# Substitutions in a minibinder against a DUF1893 protein

The starting design is a 75-residue, three-helix minibinder that lays helices 1 and 3 against its target, a DUF1893 domain-containing protein from unclassified Candidatus Bathyarchaeota. All structures and outcomes here are computed, not measured.

Target sequence: MSRHLRELRERGLSLLIYDGEGGRVLYSSEEGGLKPLVEAVEAVGLERLRGCIVVDRVVGRAAALVAVYMGASEVHAVLMSWGAEGVLRRFGVPYSFLVETDYIRGRDGGPCPFEREVSGVEDPGEAYRRVKILFLRFSSR

Starting design: MEREREELIEAIEEIAESIESLLGQKDPEPTAAERRRYAELRREFERRDLDVAELRRLLRSFIDFLFDLLARFDQ

Computed backbone of the complex, before any changes:
């Protein structure tokens, strides 16, 4: 198990983002899901995120596209989907995981709403925009 | 194999930590049914005689439960 995943567990976090040198935490969150990753883009900004190291408990295809949008240089996960691996390989982003799965399942056994929202989307910027719009819908509840 | 068995145990433990992180949240607070389901999964995992096939099945069950919990946060 990598040092990054151990730190995630020891701190009780679901997301940790380090600068590219790996020594400074740029963002952290205890919240699960994709929301904290979108919030990191909003709070930190793409300029500071460029080259960052993303450590997240669950990384599906949507999260991988957002990580590429951030300019992530590495992605480390507890659980990673096949779709996420495909994205990260396509964009040349090194990654690791402890457990892999075919896709991130939602309530009905099919893909979760974020995975459906980015189905067929290849461009990270478009994926980020769609994910953000979906979060705005959930927040208006 | 003994190495595969050890890897599966480690994986289950890390998925369980992710589940416990979610179960510790108060918004939304876990239901009694969710707490019982997790306790049952823990009891099954703590059996002494699990073989590789049983560990793979159990890992799938832990992942499924993690997904069920994550789906609640998407509402």
């Amino acid at each position: 198990m990598s040092r990054h995943l151990r730190e995630l567990r020891e701190r009780g976090l679901s997301l940790l983002i380090y600068d590219g040198e790996g020594g400074r935490v740029l963002y952290s969150s205890e919240e699960g899901g994709l929301k904290p990753l979108v919030e990191a883009v909003e709070a930190v900004g793409l300029e500071r995120l460029r080259g960052c190291i993303v450590v997240d408990r669950v990384v599906g295809r949507a999260a991988a596209l957002v990580a590429v949008y951030m300019g992530a240089s590495e992605v480390h996960a507890v659980l990673m989907s096949w779709g996420a691996e495909g994205v990260l390989r396509r964009f040349g982003v090194p990654y690791s995981f402890l457990v892999e799965t075919d896709y991130i399942r939602g309530r009905d056994g099919g893909p979760c709403p974020f995975e459906r929202e980015v189905s067929g989307v290849e461009d990270p910027g478009e994926a980020y925009r769609r994910v953000k719009i979906l979060f705005l819908r959930f927040s208006s509840r | 194999m003994e190495r595969e068995r050890e890897e599966l145990i480690e994986a289950i433990e890390e998925i369980a930590e992710s589940i416990e992180s979610l179960l510790g949240q108060k918004d939304p607070e876990p239901t009694a049914a969710e707490r019982r389901r997790y306790a049952e999964l823990r009891r099954e995992f703590e059996r002494r005689d699990l073989d590789v096939a049983e560990l793979r099945r159990l890992l799938r069950s832990f992942i499924d439960f993690l997904f069920d919990l994550l789906a609640r946060f998407d509402q």

On binder helix 1, E14 forms a salt bridge with target R9, and S18 hydrogen-bonds to target R57. Helix 3 rests on target V58, L79 and V99 and the loop around R105. Each mutant is made from the parent sequence, meaning the best design so far, and compared with it.

## L59->W + I63->V + L66->F + L70->I

This mutant is flagged for a large predicted affinity loss. Binder L59, I63 and L70 normally meet target V99, L79 and V58 respectively, while L66 only grazes the surface. The replacements are all hydrophobic, so shape may be the problem, but the mutant has no reliable pose to show it.

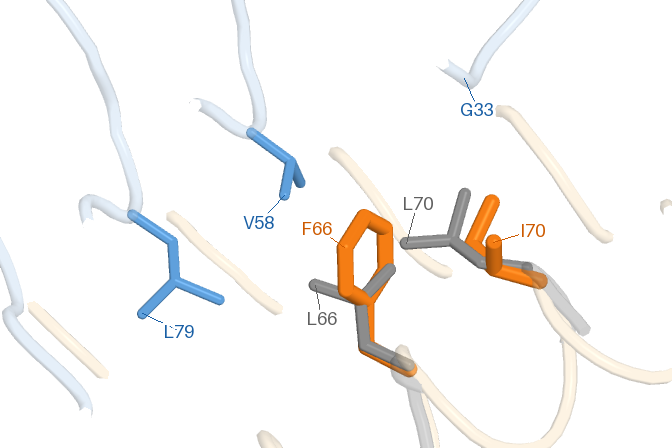
L70->I and L66->F laid onto the parent's pose near target G33, V58 and L79, with old side chains gray, new ones orange and target residues blue. Dashes in these pictures mark polar contacts in a single prediction; only those that persist from model to model count as bonds in the text.

## E10->N + D64->N

Grafting these two amides onto the parent sequence greatly loosens its predicted grip. Binder E10 hydrogen-bonds to the backbone of target M1, and binder D64 pairs with target R105. Removing their charges may weaken both links, though the mutant cannot be placed with confidence.

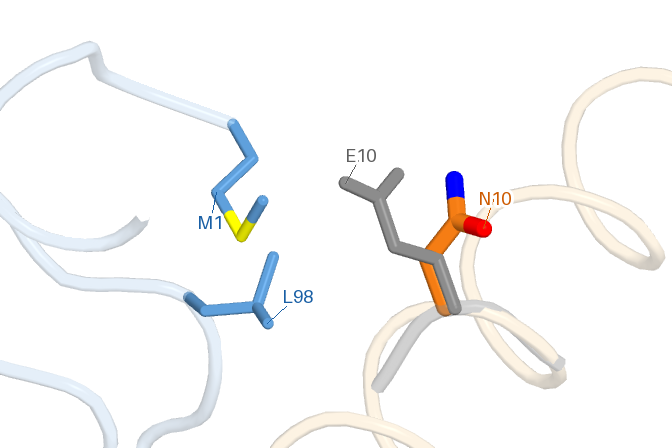
E10->N laid onto the parent's pose beside target M1 and L98.

## E17->L + L22->I + F67->Q + D74->N

Once these substitutions are made, the binder is predicted to bind much more tightly. Where binder F67 lies against target L79, I104 and R105, Q67 hydrogen-bonds to target T101 and the backbone of Y103 and R105. Glutamine's amide both donates and accepts hydrogen bonds, which plausibly suits an exposed loop backbone.

Binder L17 settles against target R9, I22 and N74 make no lasting contact, and binder D64 loses its salt bridge. No single substitution can be credited, and all four enter the parent sequence.

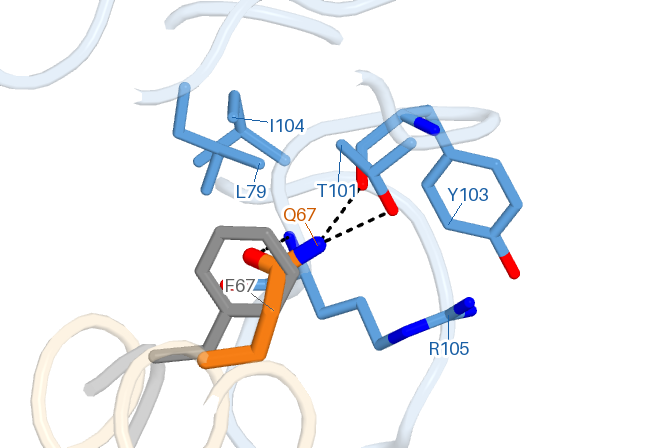
F67->Q among target L79, T101, Y103, I104 and R105.

## E10->V + L17->E

In short, the prediction for this pair is much worse. Binder V10 loses the hold on target M1, while binder E17 still touches target R9. Between them, binder E14 loses its bonds to target R57 and its contact with V78, so part of the cost may be indirect.

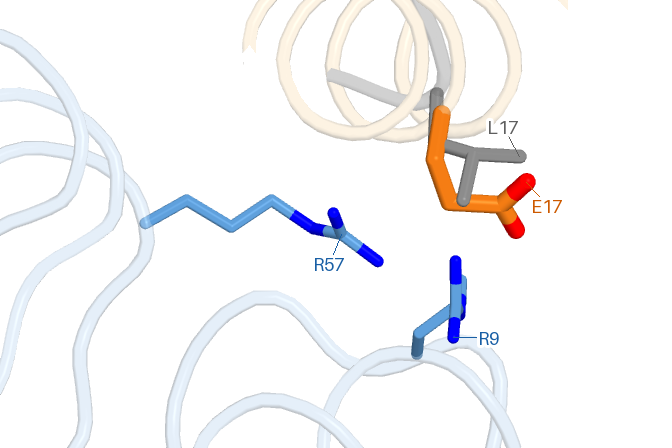
L17->E beside target R9 and R57.

## E14->L + I15->V + S21->N + Q67->D

With these substitutions, affinity is expected to fall sharply. No dependable pose emerges, but leucine cannot keep binder E14's salt bridges to target R9 and R57, and aspartate lacks Q67's hydrogen-bond donor. Valine also shortens binder I15's reach toward target V78 and V99; binder S21 has little contact to lose.

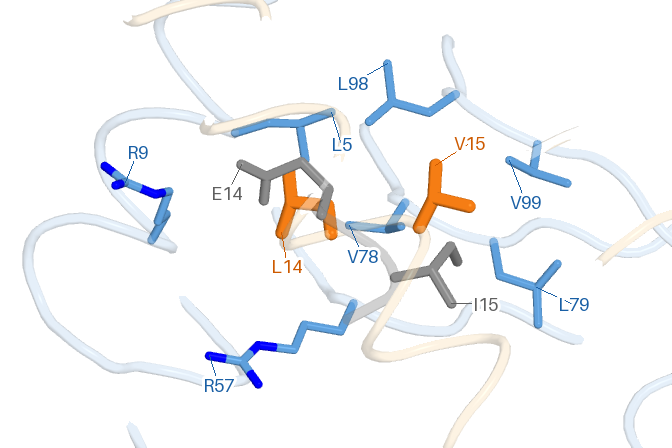
E14->L and I15->V near target R9, R57, V78, L98 and V99.

## A71->E + Q75->H

This pair pushes predicted binding far downward. Binder A71 sits against target G106 and R107, and binder Q75 also leans on that arginine. Glutamate may crowd the loop despite its complementary charge, though the mutant's placement is uncertain.

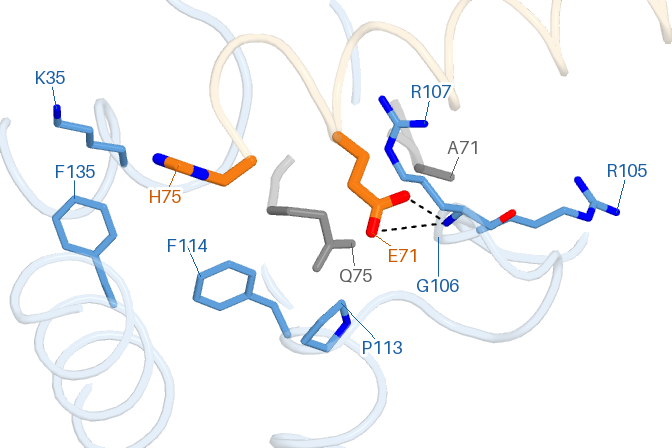
A71->E and Q75->H near target G106, R107, P113 and F114.

## L17->D + A39->E + I63->V + Q67->A

The flag here is a steep drop in predicted affinity, with no trustworthy pose. Alanine cannot make binder Q67's side-chain hydrogen bonds, and trimming binder I63 may loosen its contact with target V99. Binder A39, on helix 2, has no stable target contact to begin with.

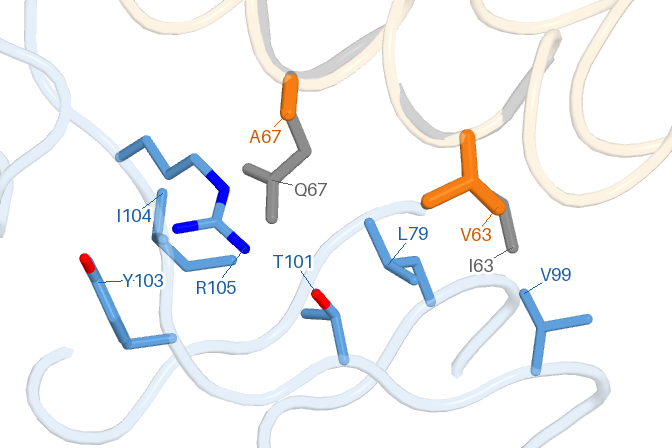
Q67->A and I63->V laid onto the parent's pose near target V99, T101, Y103 and R105.

## L17->E + I63->M + L70->F + A71->M

Adding this set to the parent sequence weakens its modelled grip severely. Binder I63, L70 and A71 fit against target V99, V58 and G106/R107 respectively. Longer or bulkier replacements may collectively lift helix 3 away, but the binding geometry is unresolved.

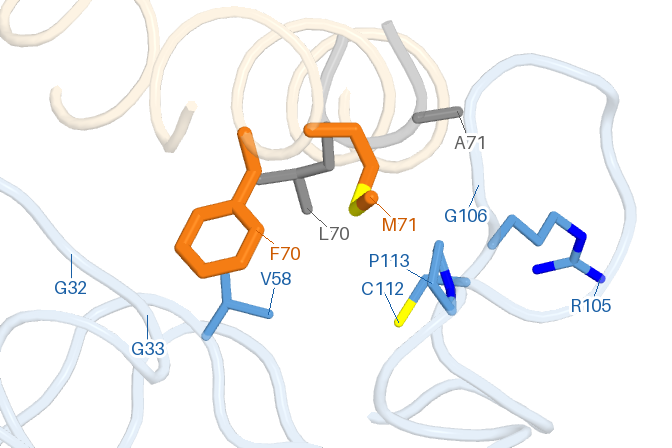
A71->M and L70->F near target G32, G33, V58 and G106.

## E14->A + A32->P

Once this pair is in place, the binder is predicted to bind far more loosely. Binder E14 bridges target R9 and R57 and touches M1, V78 and L98; alanine keeps only target V78. That loss is a plausible cause, although binder P32, which has no persistent target contact, could also disturb helix 2.

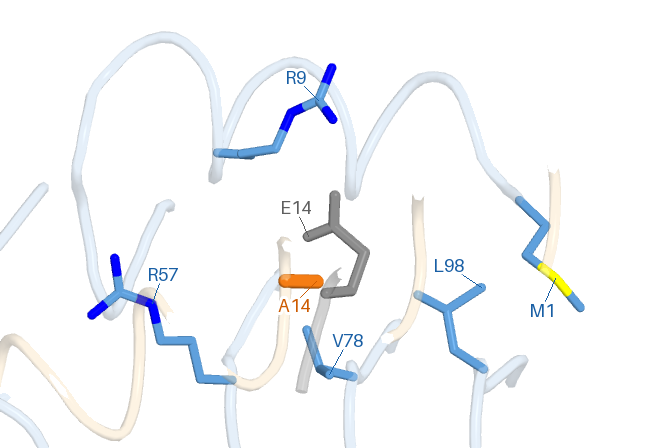
E14->A among target M1, R9, R57, V78 and L98.

## E10->F + L66->R + A71->L + Q75->F

Summed up briefly, this mutant's computed result is far worse. Binder R66 brings charge near hydrophobic target V58 and L79, and binder L71 adds bulk beside target G106. The phenylalanines replace polar partners of target M1 and R107. Without a credible pose, any of these could be responsible.

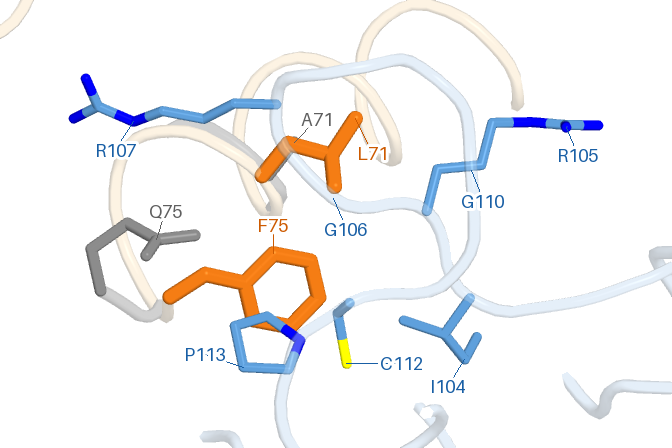
Q75->F and A71->L laid onto the parent's pose near target G106, R107 and P113.

## E14->D + L17->H + Q67->A + L70->F

Given these substitutions, predicted affinity decreases greatly. Aspartate keeps binder E14's charge but may not reach the target arginines, and alanine removes binder Q67's amide. Rings also replace the leucines against target R9 and V58. The pose is too uncertain to separate these effects.

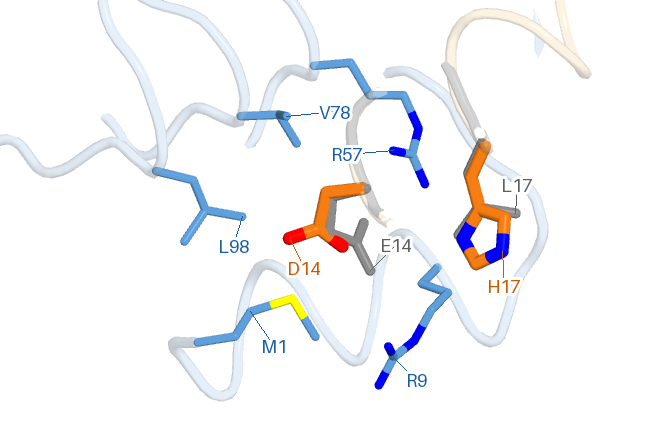
E14->D and L17->H laid onto the parent's pose near target M1, R9 and R57.

## E14->I + I15->V + L17->F + L59->E

This combination drives modelled binding steeply down and leaves no convincing pose. Isoleucine cannot form binder E14's salt bridges, while binder E59 puts a charge where leucine meets target V99. Both plausibly mismatch their surroundings, and the other two substitutions may alter packing along helix 1.

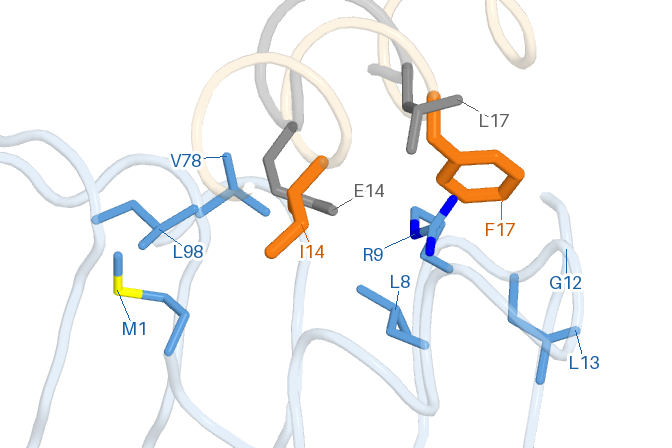
E14->I and L17->F near target M1, R9, G12, V78 and L98.

## A11->Q + L70->Y

This mutant is flagged for a large predicted affinity gain. Binder A11 hardly reaches the target, whereas Q11 lies against target L98 and V99 and hydrogen-bonds to the L98 backbone. Binder Y70 keeps leucine's contact with target V58, extends over G32 and G33, and hydrogen-bonds to the G33 backbone. Glycines leave their backbone accessible, which may suit a flat ring tipped with a hydroxyl.

Elsewhere, binder S21 gains a hydrogen bond to target R57, and binder E10 lets go of target M1. Both substitutions join the parent sequence, their separate shares unknown.

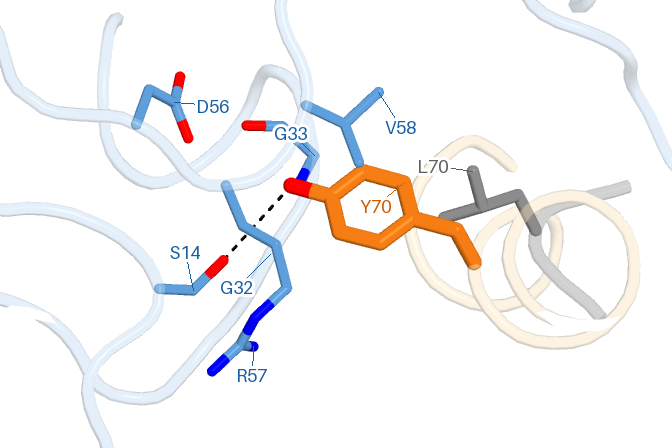
L70->Y near target G32, G33, R57 and V58.

## L17->W + S21->F + I63->L + Q75->W

Grafting these onto the parent sequence loosens its predicted grip a great deal. Binder W75 lies on target E31 and G32 instead of bonding to R107, and binder F21 trades the hydrogen bond to target R57 for contact with G12 and L13. The binder shifts, perhaps to accommodate the large rings, and its L59 leaves target V99.

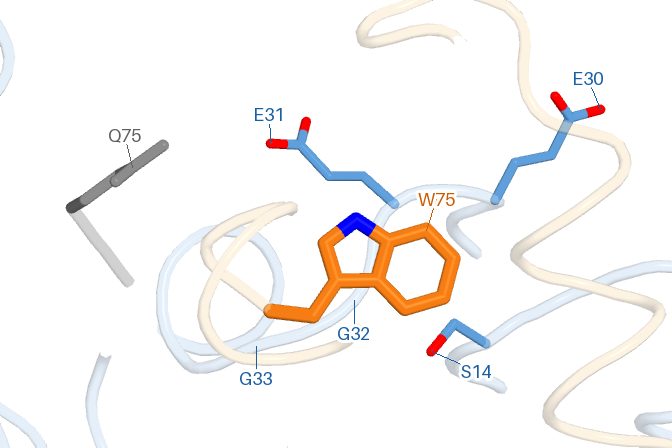
Q75->W near target E30, E31 and G32, with the old binder laid onto the new pose.

## L17->D + Q67->H

Once these two are introduced, the binder is expected to bind much more weakly. Binder H67 bonds to target R105 but loses glutamine's hydrogen bonds to T101 and Y103. Binder L59 and I63 also lose contact with target V99 and L79 respectively. A new salt bridge from binder D17 to target R57 apparently does not compensate.

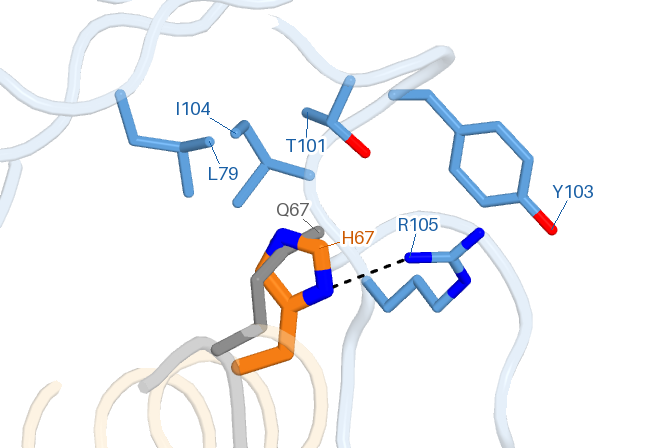
Q67->H among target L79, T101, Y103, I104 and R105.

## L17->D + S21->V

In a word, the prediction for this pair is neutral. Binder D17 keeps contact with target R9 and pairs with R57, while binder V21 loses serine's hydrogen bond to that same R57. The effects may cancel, and the parent sequence stays. Tolerance of D17 here suggests that Q67->H is the main liability in the previous mutant.

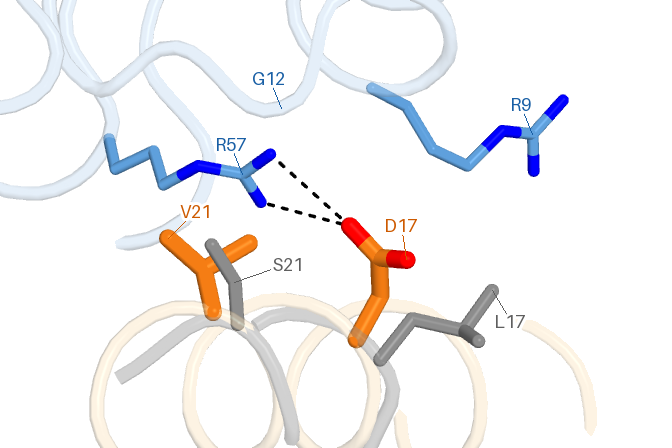
L17->D and S21->V beside target R9, G12 and R57.

## The final design and what the target favors

The best design carries E17->L + L22->I + F67->Q + D74->N together with A11->Q + L70->Y, and is predicted to bind far better than the start.

Final design: MEREREELIEQIEEIALSIESILGQKDPEPTAAERRRYAELRREFERRDLDVAELRRLLRSFIDFLQDLYARFNQ

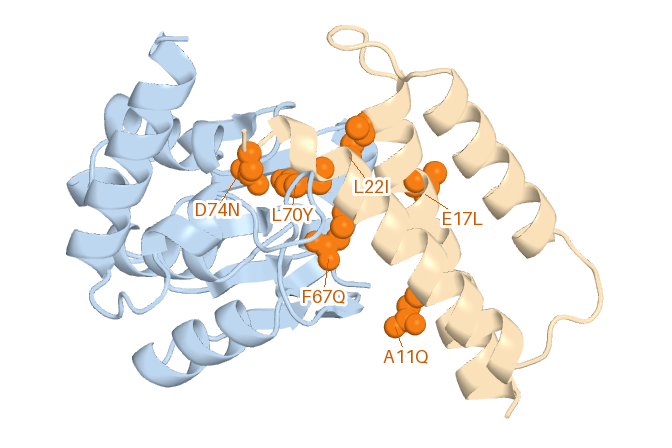
The final complex, with the target pale blue, the binder pale orange and side chains that differ from the start as orange spheres.

The predictions favor side chains that both pack against the target and hydrogen-bond to its backbone: binder Q11 at target L98, binder Q67 at the target's T101–R105 stretch, and binder Y70 at target G33. Facing target R9 and R57, they favor glutamate at binder position 14 and small polar residues at 18 and 21. Position 17 accepts leucine, or aspartate when paired with V21.

Aliphatic binder I15, L59 and I63 cover the hydrophobic patch at target L79 and V99, and small binder A71 fits beside target G106. In the final model, binder N74 bonds to the target L34 backbone and binder Q75 to target R107.

Although every mutant combines substitutions, the predictions consistently disfavor sets that replace binder E14 or Q67, enlarge A71, or reshape or charge the aliphatic positions 59 and 63.